# Changes to a nanobody designed against a hemerythrin family protein

The target was a hemerythrin family protein from Aquificales.

Target sequence: MIEFGSELILGIENIDKEHRTLVDMLNHTYKLLKTSDAKDKDKIAEINEFFIGNLIAYVELHLNNEEEFMKSIEYPELSSHKLVHGIFRSEIYNLLPYVERGDPKGYRQALSLSWGWLYNHIARTDKKYAVWAKKHIKF

Starting nanobody, numbered sequentially along the chain: QVQLVESGGGLVQPGRSLRLSCAASGYTISNSYVAWYRQAPGKQRELVASIFGNGIIHYADSVKGRFTISRDNGKNTVYLQMNSLKPEDTAVYYCNVNDKKYWGQGTQVTVSS

The predicted pose of the binder on its target:
């Protein structure tokens, strides 16, 4: 279980809400995997559906909203930040073979790696545009 | 086999309402991401509205306040209520399940006097 700590808070209300939602979705998926019977194919398919159908879609929504926010404040490093988002999208899509195979151990490992990436992205890379916005935009 | 069948499109006058349905078979969509997209002639397909398995809803700015997405898990169906229709809403509307993975055939909505 991963907690949404104060280091992940950027001070931008709707972005912070979306980041918290991402963490909640990852933790929910992790809980479902820990409480599931590995032999129950219908339950495993339901878990895989939540991960693919919801997590991937929410990541796309969030990354687009974040890019629109950076555009709206004329953040000078938007292009390099979009590149980082593209890499993260690729990491999420690399989880698909684990999900399609229904391999709970491999799936939990992929979620753990993806969470570590997300944490560092929010704490380091996203922080940069938040600091820039505070200096240049009154909100 | 996963099948998505859109219905409820048609020709209506500006200011009127339509309700689109996306009925799924071969797949339970109660915890799925479901979205409505639309494509006008000569334009790229654009996201209109979406509903997530956890109940979060998103609307494009152009339809916010006029369109409402909802889910009926008992019927395995997602709806798009479209009020105060404008000529700019004219498009083929597509149902999508699981972020661009499964698509319906589309239903035509035409708003014209």
């Amino acid at each position: 279980m991963i907690e949404f700590g104060s280091e992940l808070i950027l001070g931008i209300e709707n972005i912070d809400k979306e980041h918290r939602t991402l963490v909640d979705m990852l933790n929910h998926t992790y809980k479902l995997l820990k409480t599931s019977d590995a032999k129950d194919k219908d339950k495993i398919a339901e878990i895989n559906e939540f991960f693919i159908g919801n997590l991937i879609a929410y990541v796309e929504l969030h990354l687009n909203n974040e890019e629109e926010f950076m555009k709206s404040i004329e953040y000078p490093e938007l292009s390099s930040h979009k590149l980082v988002h593209g890499i993260f999208r690729s990491e999420i899509y690399n989880l698909l073979p684990y999900v399609e195979r229904g391999d709970p151990k491999g799936y939990r490992q992929a979620l753990s790696l993806s969470w570590g990436w997300l944490y560092n992205h929010i704490a380091r890379t996203d922080k940069k545009y938040a600091v820039w916005a505070k200096k240049h935009i009154k909100f | 086999q996963v099948q998505l069948v859109e219905s409820g499109g048609g020709l209506v006058q500006p200011g009127r309402s339509l309700r689109l349905s996306c009925a799924a078979s071969g797949y339970t969509i109660s915890n799925s991401y479901v979205a409505w997209y639309r494509q006008a002639p000569g334009k790229q397909r654009e996201l209109v509205a979406s509903i997530f398995g956890n109940g979060i809803i998103h609307y494009a700015d152009s339809v916010k306040g006029r369109f409402t997405i909802s889910r009926d898990n008992g019927k395995n169906t997602v709806y798009l209520q479209m009020n105060s229709l404008k000529p700019e809403d004219t498009a083929v509307y597509y149902c999508n399940v699981n972020d661009k993975k499964y698509w319906g055939q589309g239903t035509q909505v035409t708003v014209s006097s």

All structures, and every judgement of whether a change strengthened, weakened or preserved binding, were computed rather than measured.

## N to W at position 54 and D to Y at position 99

With N to W at position 54 (CDR2) and D to Y at position 99 (CDR3) in place, the binder was predicted to outperform the starting design. Binder N54 had only grazed target T21 and M25, whereas W54 packed against target M25, N54 and Y58. Y99 kept the aspartate's contact with target A57 and added G53, I56 and E60, while binder N98 gained a hydrogen bond to the backbone of target G53. The larger rings probably buried more of the helical surface, although neither change was tested alone. This mutant became the running best.

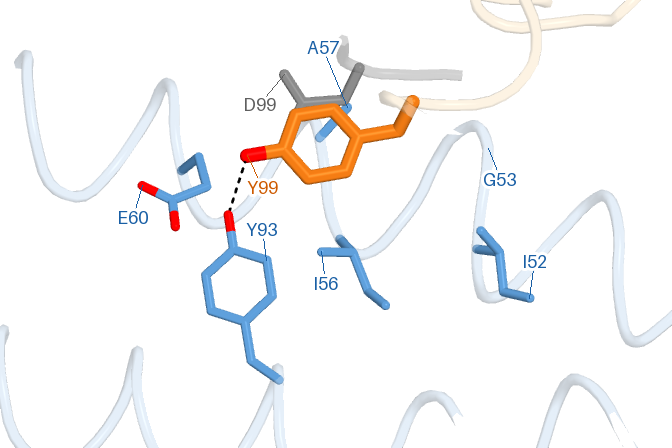
D to Y at position 99, with the old side chain in gray, the new one in orange and target I52, G53, I56, A57, E60 and Y93 in blue. Only one of the repeated predictions is pictured each time, with dashes for its possible hydrogen bonds; the text counts only contacts that most of the models share.

## Y to F at position 33 and Y to G at position 99

When introduced into the running best, Y to F at position 33 (CDR1) and Y to G at position 99 were predicted to impair binding severely. Binder Y33 had rested on target G53, N54 and A57, and Y99 had covered an overlapping patch. The mutant could not be placed reliably on the target and was discarded. Losing a whole ring seemed more disruptive than losing a hydroxyl, but the effects were not separated.

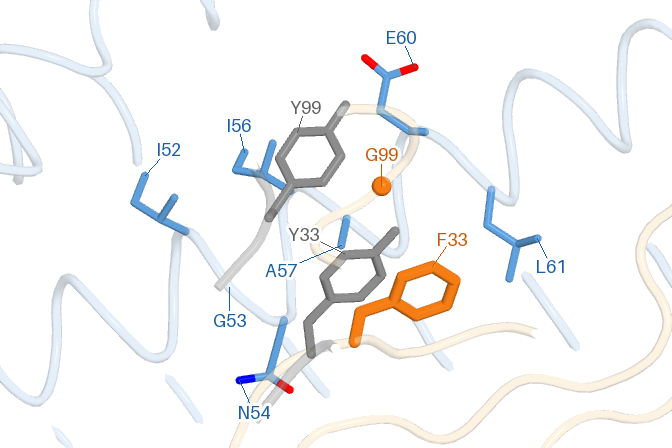
Y to F at position 33 and Y to G at position 99, with target residues including G53, N54, I56, A57 and E60.

## W to E at position 54

The computed effect on affinity of W to E at position 54 was strongly detrimental. No dependable binding mode remained, so W54 was kept. Glutamate probably suited the patch around target M25 and Y58 poorly because it put a charge where a broad, mostly nonpolar ring had lain.

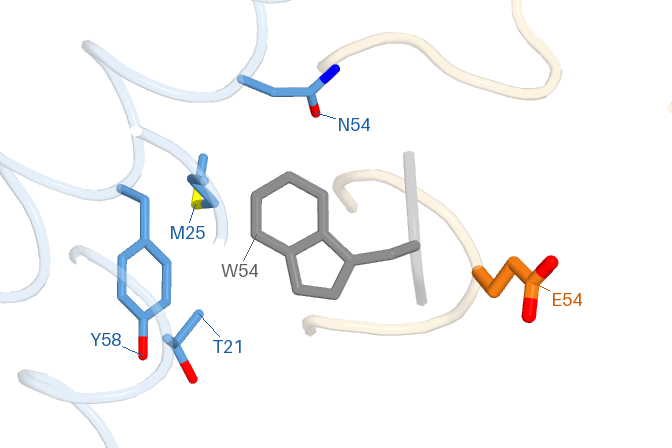
W to E at position 54, laid onto the earlier design's pose, with target T21, M25, N54 and Y58.

## N to S at position 31 and Y to L at position 33

The model suggested that N to S at position 31 and Y to L at position 33, both in CDR1, left affinity far lower than before. Binder N31 had made a backbone hydrogen bond to target N54, which serine could in principle retain, so suspicion fell on the lost ring at position 33. The mutant's placement was too uncertain to check this, and neither change was kept.

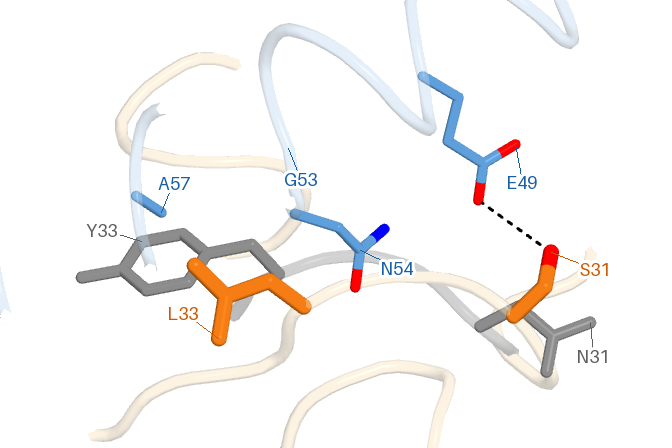
Y to L at position 33 and N to S at position 31, with target E49, G53, N54 and A57.

## Y to Q at position 33 and I to W at position 56

The mutant with Y to Q at position 33 and I to W at position 56 (CDR2) was classified by the model as strongly affinity-reducing. It yielded no trustworthy complex and was dropped. Glutamine replaced the ring over target G53 and A57 with a flexible polar chain, while tryptophan added bulk where binder I56 had only brushed target Y58. Either could have been responsible.

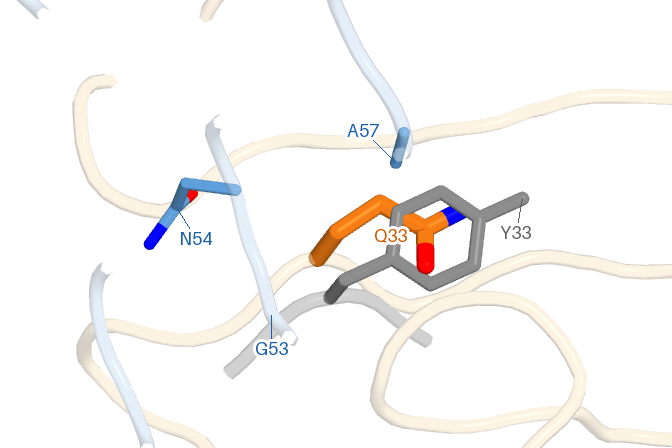
Y to Q at position 33, with target G53, N54 and A57.

## Y to I at position 33

With Y to I at position 33, the modelled complex seemed much more loosely bound. This change alone left the binder without a well-defined position on the target, and Y33 was retained. Glycine and alanine, as at target G53 and A57, leave a shallow helix surface, which a flat ring plausibly covered better than a short, branched side chain could.

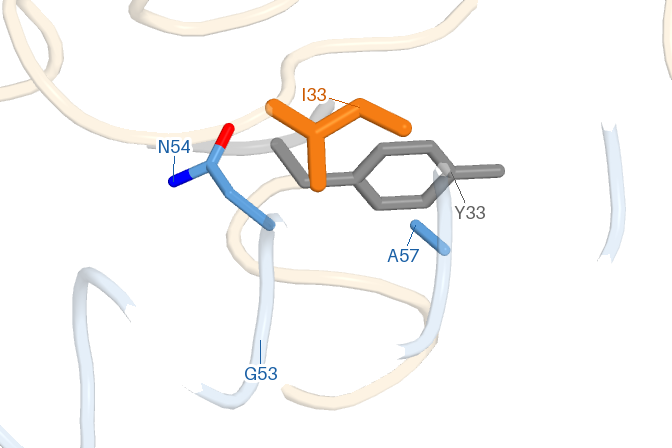
Y to I at position 33, with target G53, N54 and A57.

## G to D at position 53 and I to T at position 56

With G to D at position 53 and I to T at position 56 in CDR2, the binder was predicted to underperform the running best by a wide margin. Binder G53 had formed a backbone hydrogen bond to target N54, and binder I56 had lightly touched target Y58. Aspartate may have been costly to bury, but no credible arrangement emerged to distinguish the two changes. Both were set aside.

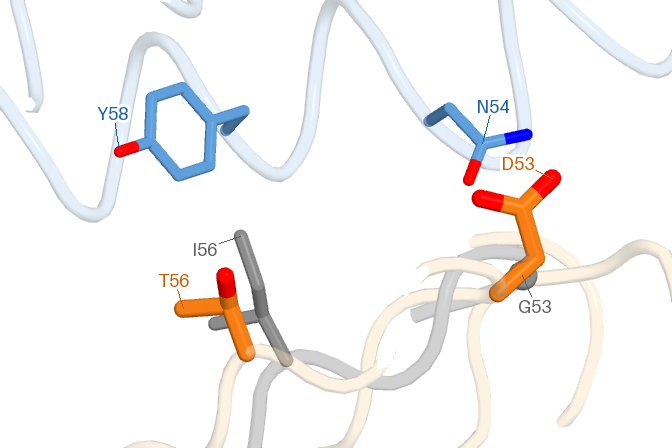
G to D at position 53 and I to T at position 56, with target N54 and Y58.

## N to Y at position 31 and F to H at position 52

When introduced together, N to Y at position 31 and F to H at position 52 (CDR2) were predicted to impair binding greatly. Binder F52 had lain against target A57, Y58 and L61, a largely hydrophobic patch that the more polar histidine may have suited less well. The mutant's contacts could not be established, leaving the role of Y31 open, and the running best stood.

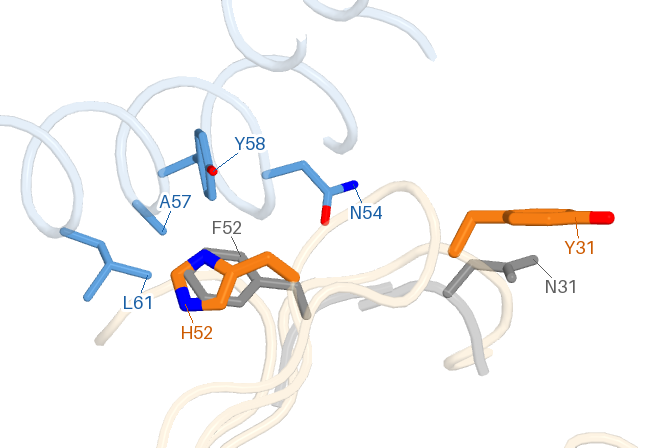
F to H at position 52 and N to Y at position 31, with target N54, A57, Y58 and L61.

## F to N at position 52 and Y to F at position 99

The expected effect on affinity of F to N at position 52 with Y to F at position 99 was highly detrimental. The mutant found no convincing fit and was not kept. Since F99 preserved a ring, the likelier cause was the small polar amide replacing the side chain that had covered target A57, Y58 and L61, though the missing hydroxyl could have contributed.

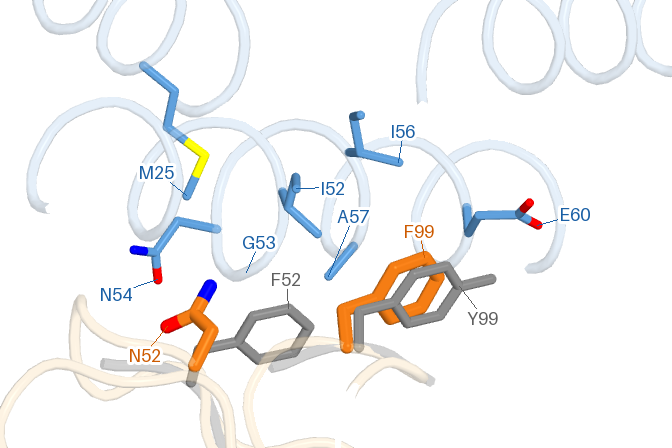
Y to F at position 99 and F to N at position 52, with target residues including G53, N54, I56, A57 and E60.

## F to L at position 52 and N to Y at position 98

The model suggested that F to L at position 52 and N to Y at position 98 (CDR3) left affinity higher than before. L52 stayed on target A57 and Y58, exchanging L61 for N54. Binder N98 had hydrogen-bonded to target E49 and the backbone of target G53, whereas Y98 packed against target E49 and I52. Binder W54 gained packing with target D24 and H28 and a backbone hydrogen bond to target N54. Meanwhile, binder Y27 lost its packing against target E49, and binder N31 its bond to target N54.

The new packing apparently outweighed these losses, and position 52 did not seem to require a ring. Both changes entered the running best, with their separate shares unknown.

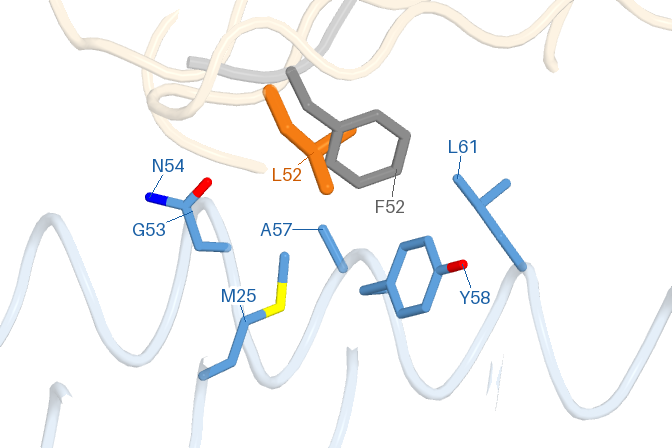
F to L at position 52, with target M25, G53, N54, A57, Y58 and L61.

## Y to F at position 33 and G to Y at position 53

The mutant with Y to F at position 33 and G to Y at position 53 was predicted to be affinity-reducing. F33 still covered target G53 and A57 but lacked the backbone hydrogen bond that Y33 had made to target E49. Y53 preserved the backbone bond to target N54 and added packing against target F50 and N54. The lost bond or the bulk of Y53 may have offset that gain, and neither change was carried forward.

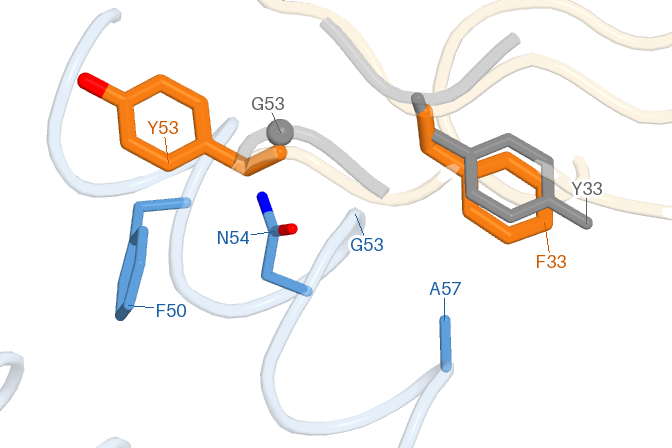
Y to F at position 33 and G to Y at position 53, with target F50, G53, N54 and A57.

## S to N at position 50 and L to F at position 52

With S to N at position 50 and L to F at position 52, both in CDR2, the predicted complex seemed far more loosely bound. Binder S50 had just reached target L61, and N50 made no persistent contact. F52 kept leucine's partners and added target L61. Binder Y27 traded its hydrogen bond to target E49 for packing, a backbone bond to target N54 passed from binder W54 to Y33, and Y99 left target I52. Because phenylalanine had served in earlier designs, the contacts offered no single explanation. The mutant was dropped.

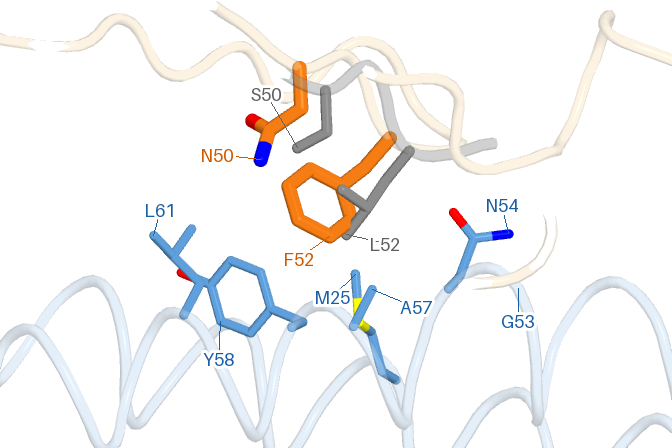
L to F at position 52 and S to N at position 50, with target residues including N54, A57, Y58 and L61.

## N to S at position 31 and Y to L at position 98

With N to S at position 31 and Y to L at position 98 in place, the binder was expected to underperform the running best. Position 31 remained peripheral, while L98 held target E49 but no longer reached I52. Binder Y99 also lost target I52, gaining E60, and W54 lost its backbone bond to target N54. Uncovering the hydrophobic target I52 was a plausible cause, and both changes were rejected.

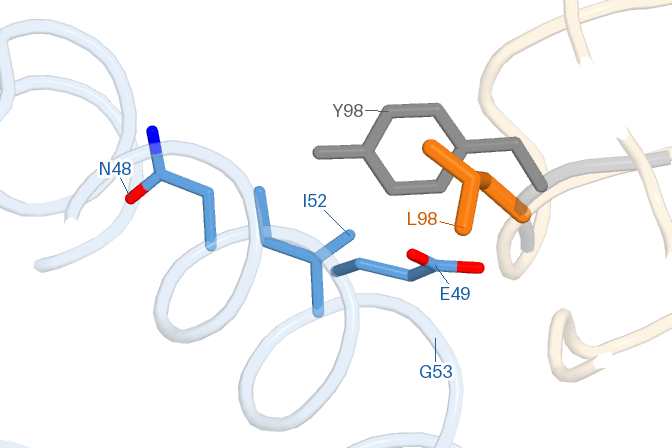
Y to L at position 98, with target N48, E49, I52 and G53.

## N to H at position 31

When introduced into this binder, N to H at position 31 had essentially no predicted effect on binding. Both side chains only skimmed target E49, suggesting that this position contributed little at this stage. The running best kept N31.

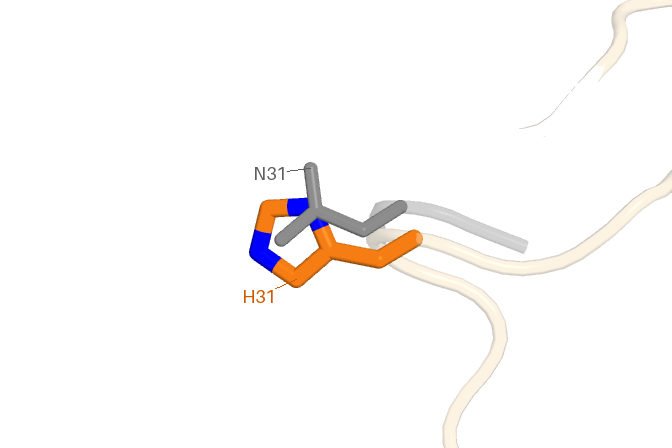
N to H at position 31, with no target residue close enough to be drawn.

## Y to I at position 33 and Y to K at position 98

The modelled effect on affinity of Y to I at position 33 with Y to K at position 98 was severely detrimental. The changes removed the rings covering target G53 and A57 and target E49 and I52, and no reliable complex remained. Isoleucine at position 33 had already been damaging alone, so little could be inferred about lysine. Both tyrosines were retained.

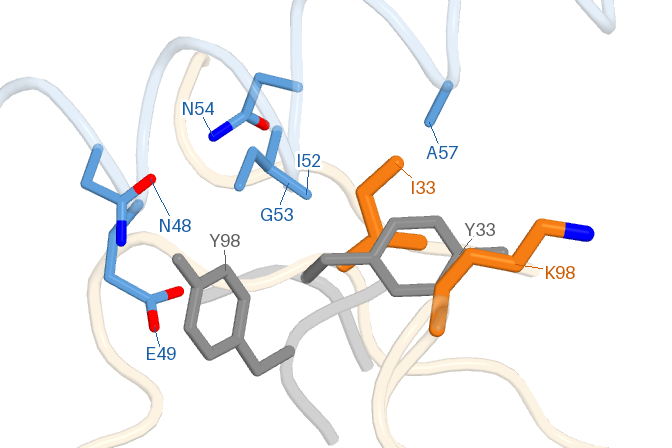
Y to I at position 33 and Y to K at position 98, with target N48, E49, I52, G53, N54 and A57.

## Y to H at position 27 and S to V at position 32

The model suggested that Y to H at position 27 and S to V at position 32, both in CDR1, left affinity much lower than before. Binder Y27 and S32 had each hydrogen-bonded to target E49; H27 scarcely reached it, and V32 offered only packing. Binder L52 also lost target A57, W54 its backbone bond to target N54, and Y99 target I52. New backbone bonds from binder N31 and Y33, and packing of Y99 against target E60, did not compensate. Depriving the carboxylate of its hydroxyl partners was probably costly, and the mutant was discarded.

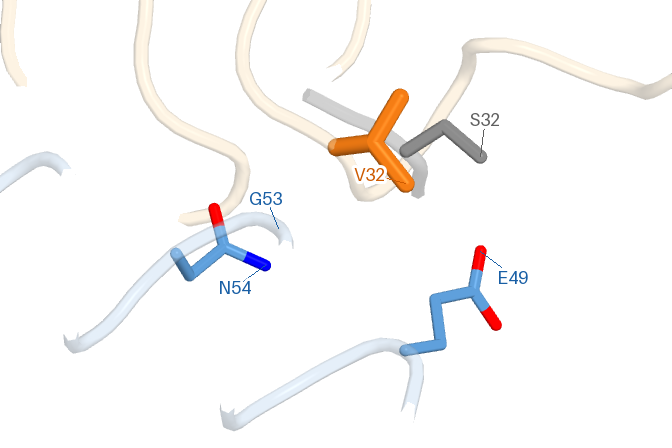
S to V at position 32, with target E49, G53 and N54.

## Y to R at position 27 and Y to I at position 99

The mutant with Y to R at position 27 and Y to I at position 99 was computed to be strongly affinity-reducing. Despite its complementary charge, R27 made only glancing contact with target E49, where tyrosine had formed a hydrogen bond. I99 touched target A57 and E60 but gave up I52 and I56. Binder N31 and Y33 gained backbone bonds to target N54 and G53, respectively, yet the losses apparently mattered more. Neither change was kept.

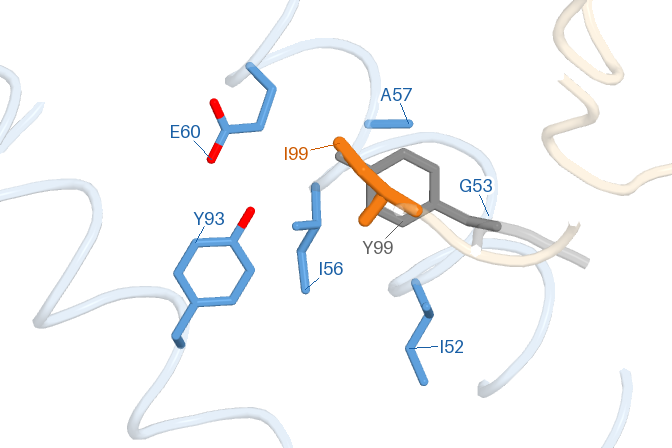
Y to I at position 99, with target I52, G53, I56, A57, E60 and Y93.

## G to V at position 53

With G to V at position 53, the modelled complex seemed more tightly bound. V53 retained the backbone hydrogen bond to target N54 and added packing against target F50 and N54. Binder Y98 gained target N48 and Y99 gained target G53, although W54 lost its backbone bond to target N54. Valine probably filled space that glycine had left empty, without aspartate's charge or tyrosine's bulk. The change was carried forward.

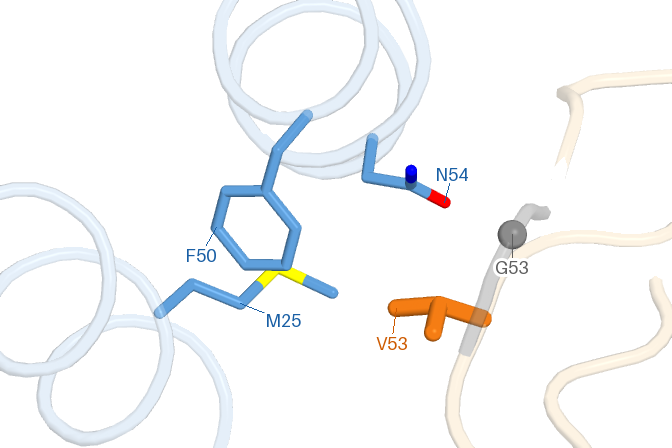
G to V at position 53, with target M25, F50 and N54.

## The final design and what the target favored

The best design overall combined F to L at position 52, G to V at position 53, N to W at position 54, N to Y at position 98 and D to Y at position 99. It was predicted to bind far better than the starting nanobody, and its interface was modelled with confidence.

Final sequence: QVQLVESGGGLVQPGRSLRLSCAASGYTISNSYVAWYRQAPGKQRELVASILVWGIIHYADSVKGRFTISRDNGKNTVYLQMNSLKPEDTAVYYCNVYYKKYWGQGTQVTVSS

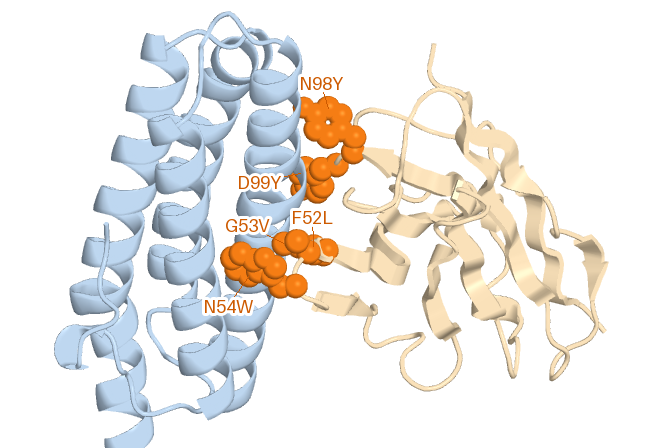
The whole final complex, with the target in pale blue, the binder in pale orange and the side chains that differ from the start as orange spheres.

The predictions favored aromatic coverage of the target's helices: binder Y33 over target G53 and A57, Y98 and Y99 around target I52, and W54 against target D24, M25, H28 and F50. In CDR2 they also favored moderately sized nonpolar side chains, with binder L52 on target N54, A57, Y58 and L61, and V53 beside target F50. The main polar anchor was target E49, best served by hydroxyl-bearing side chains at binder positions 27 and 32, whereas position 31 tolerated histidine.

The clearest things to avoid, each tested alone, were isoleucine in place of the ring at binder position 33 and glutamate at position 54. Less directly, paired changes argued against polar residues at position 52, charge or great bulk at position 53, non-aromatic residues at positions 98 and 99, and giving up the CDR1 hydrogen bonds to target E49.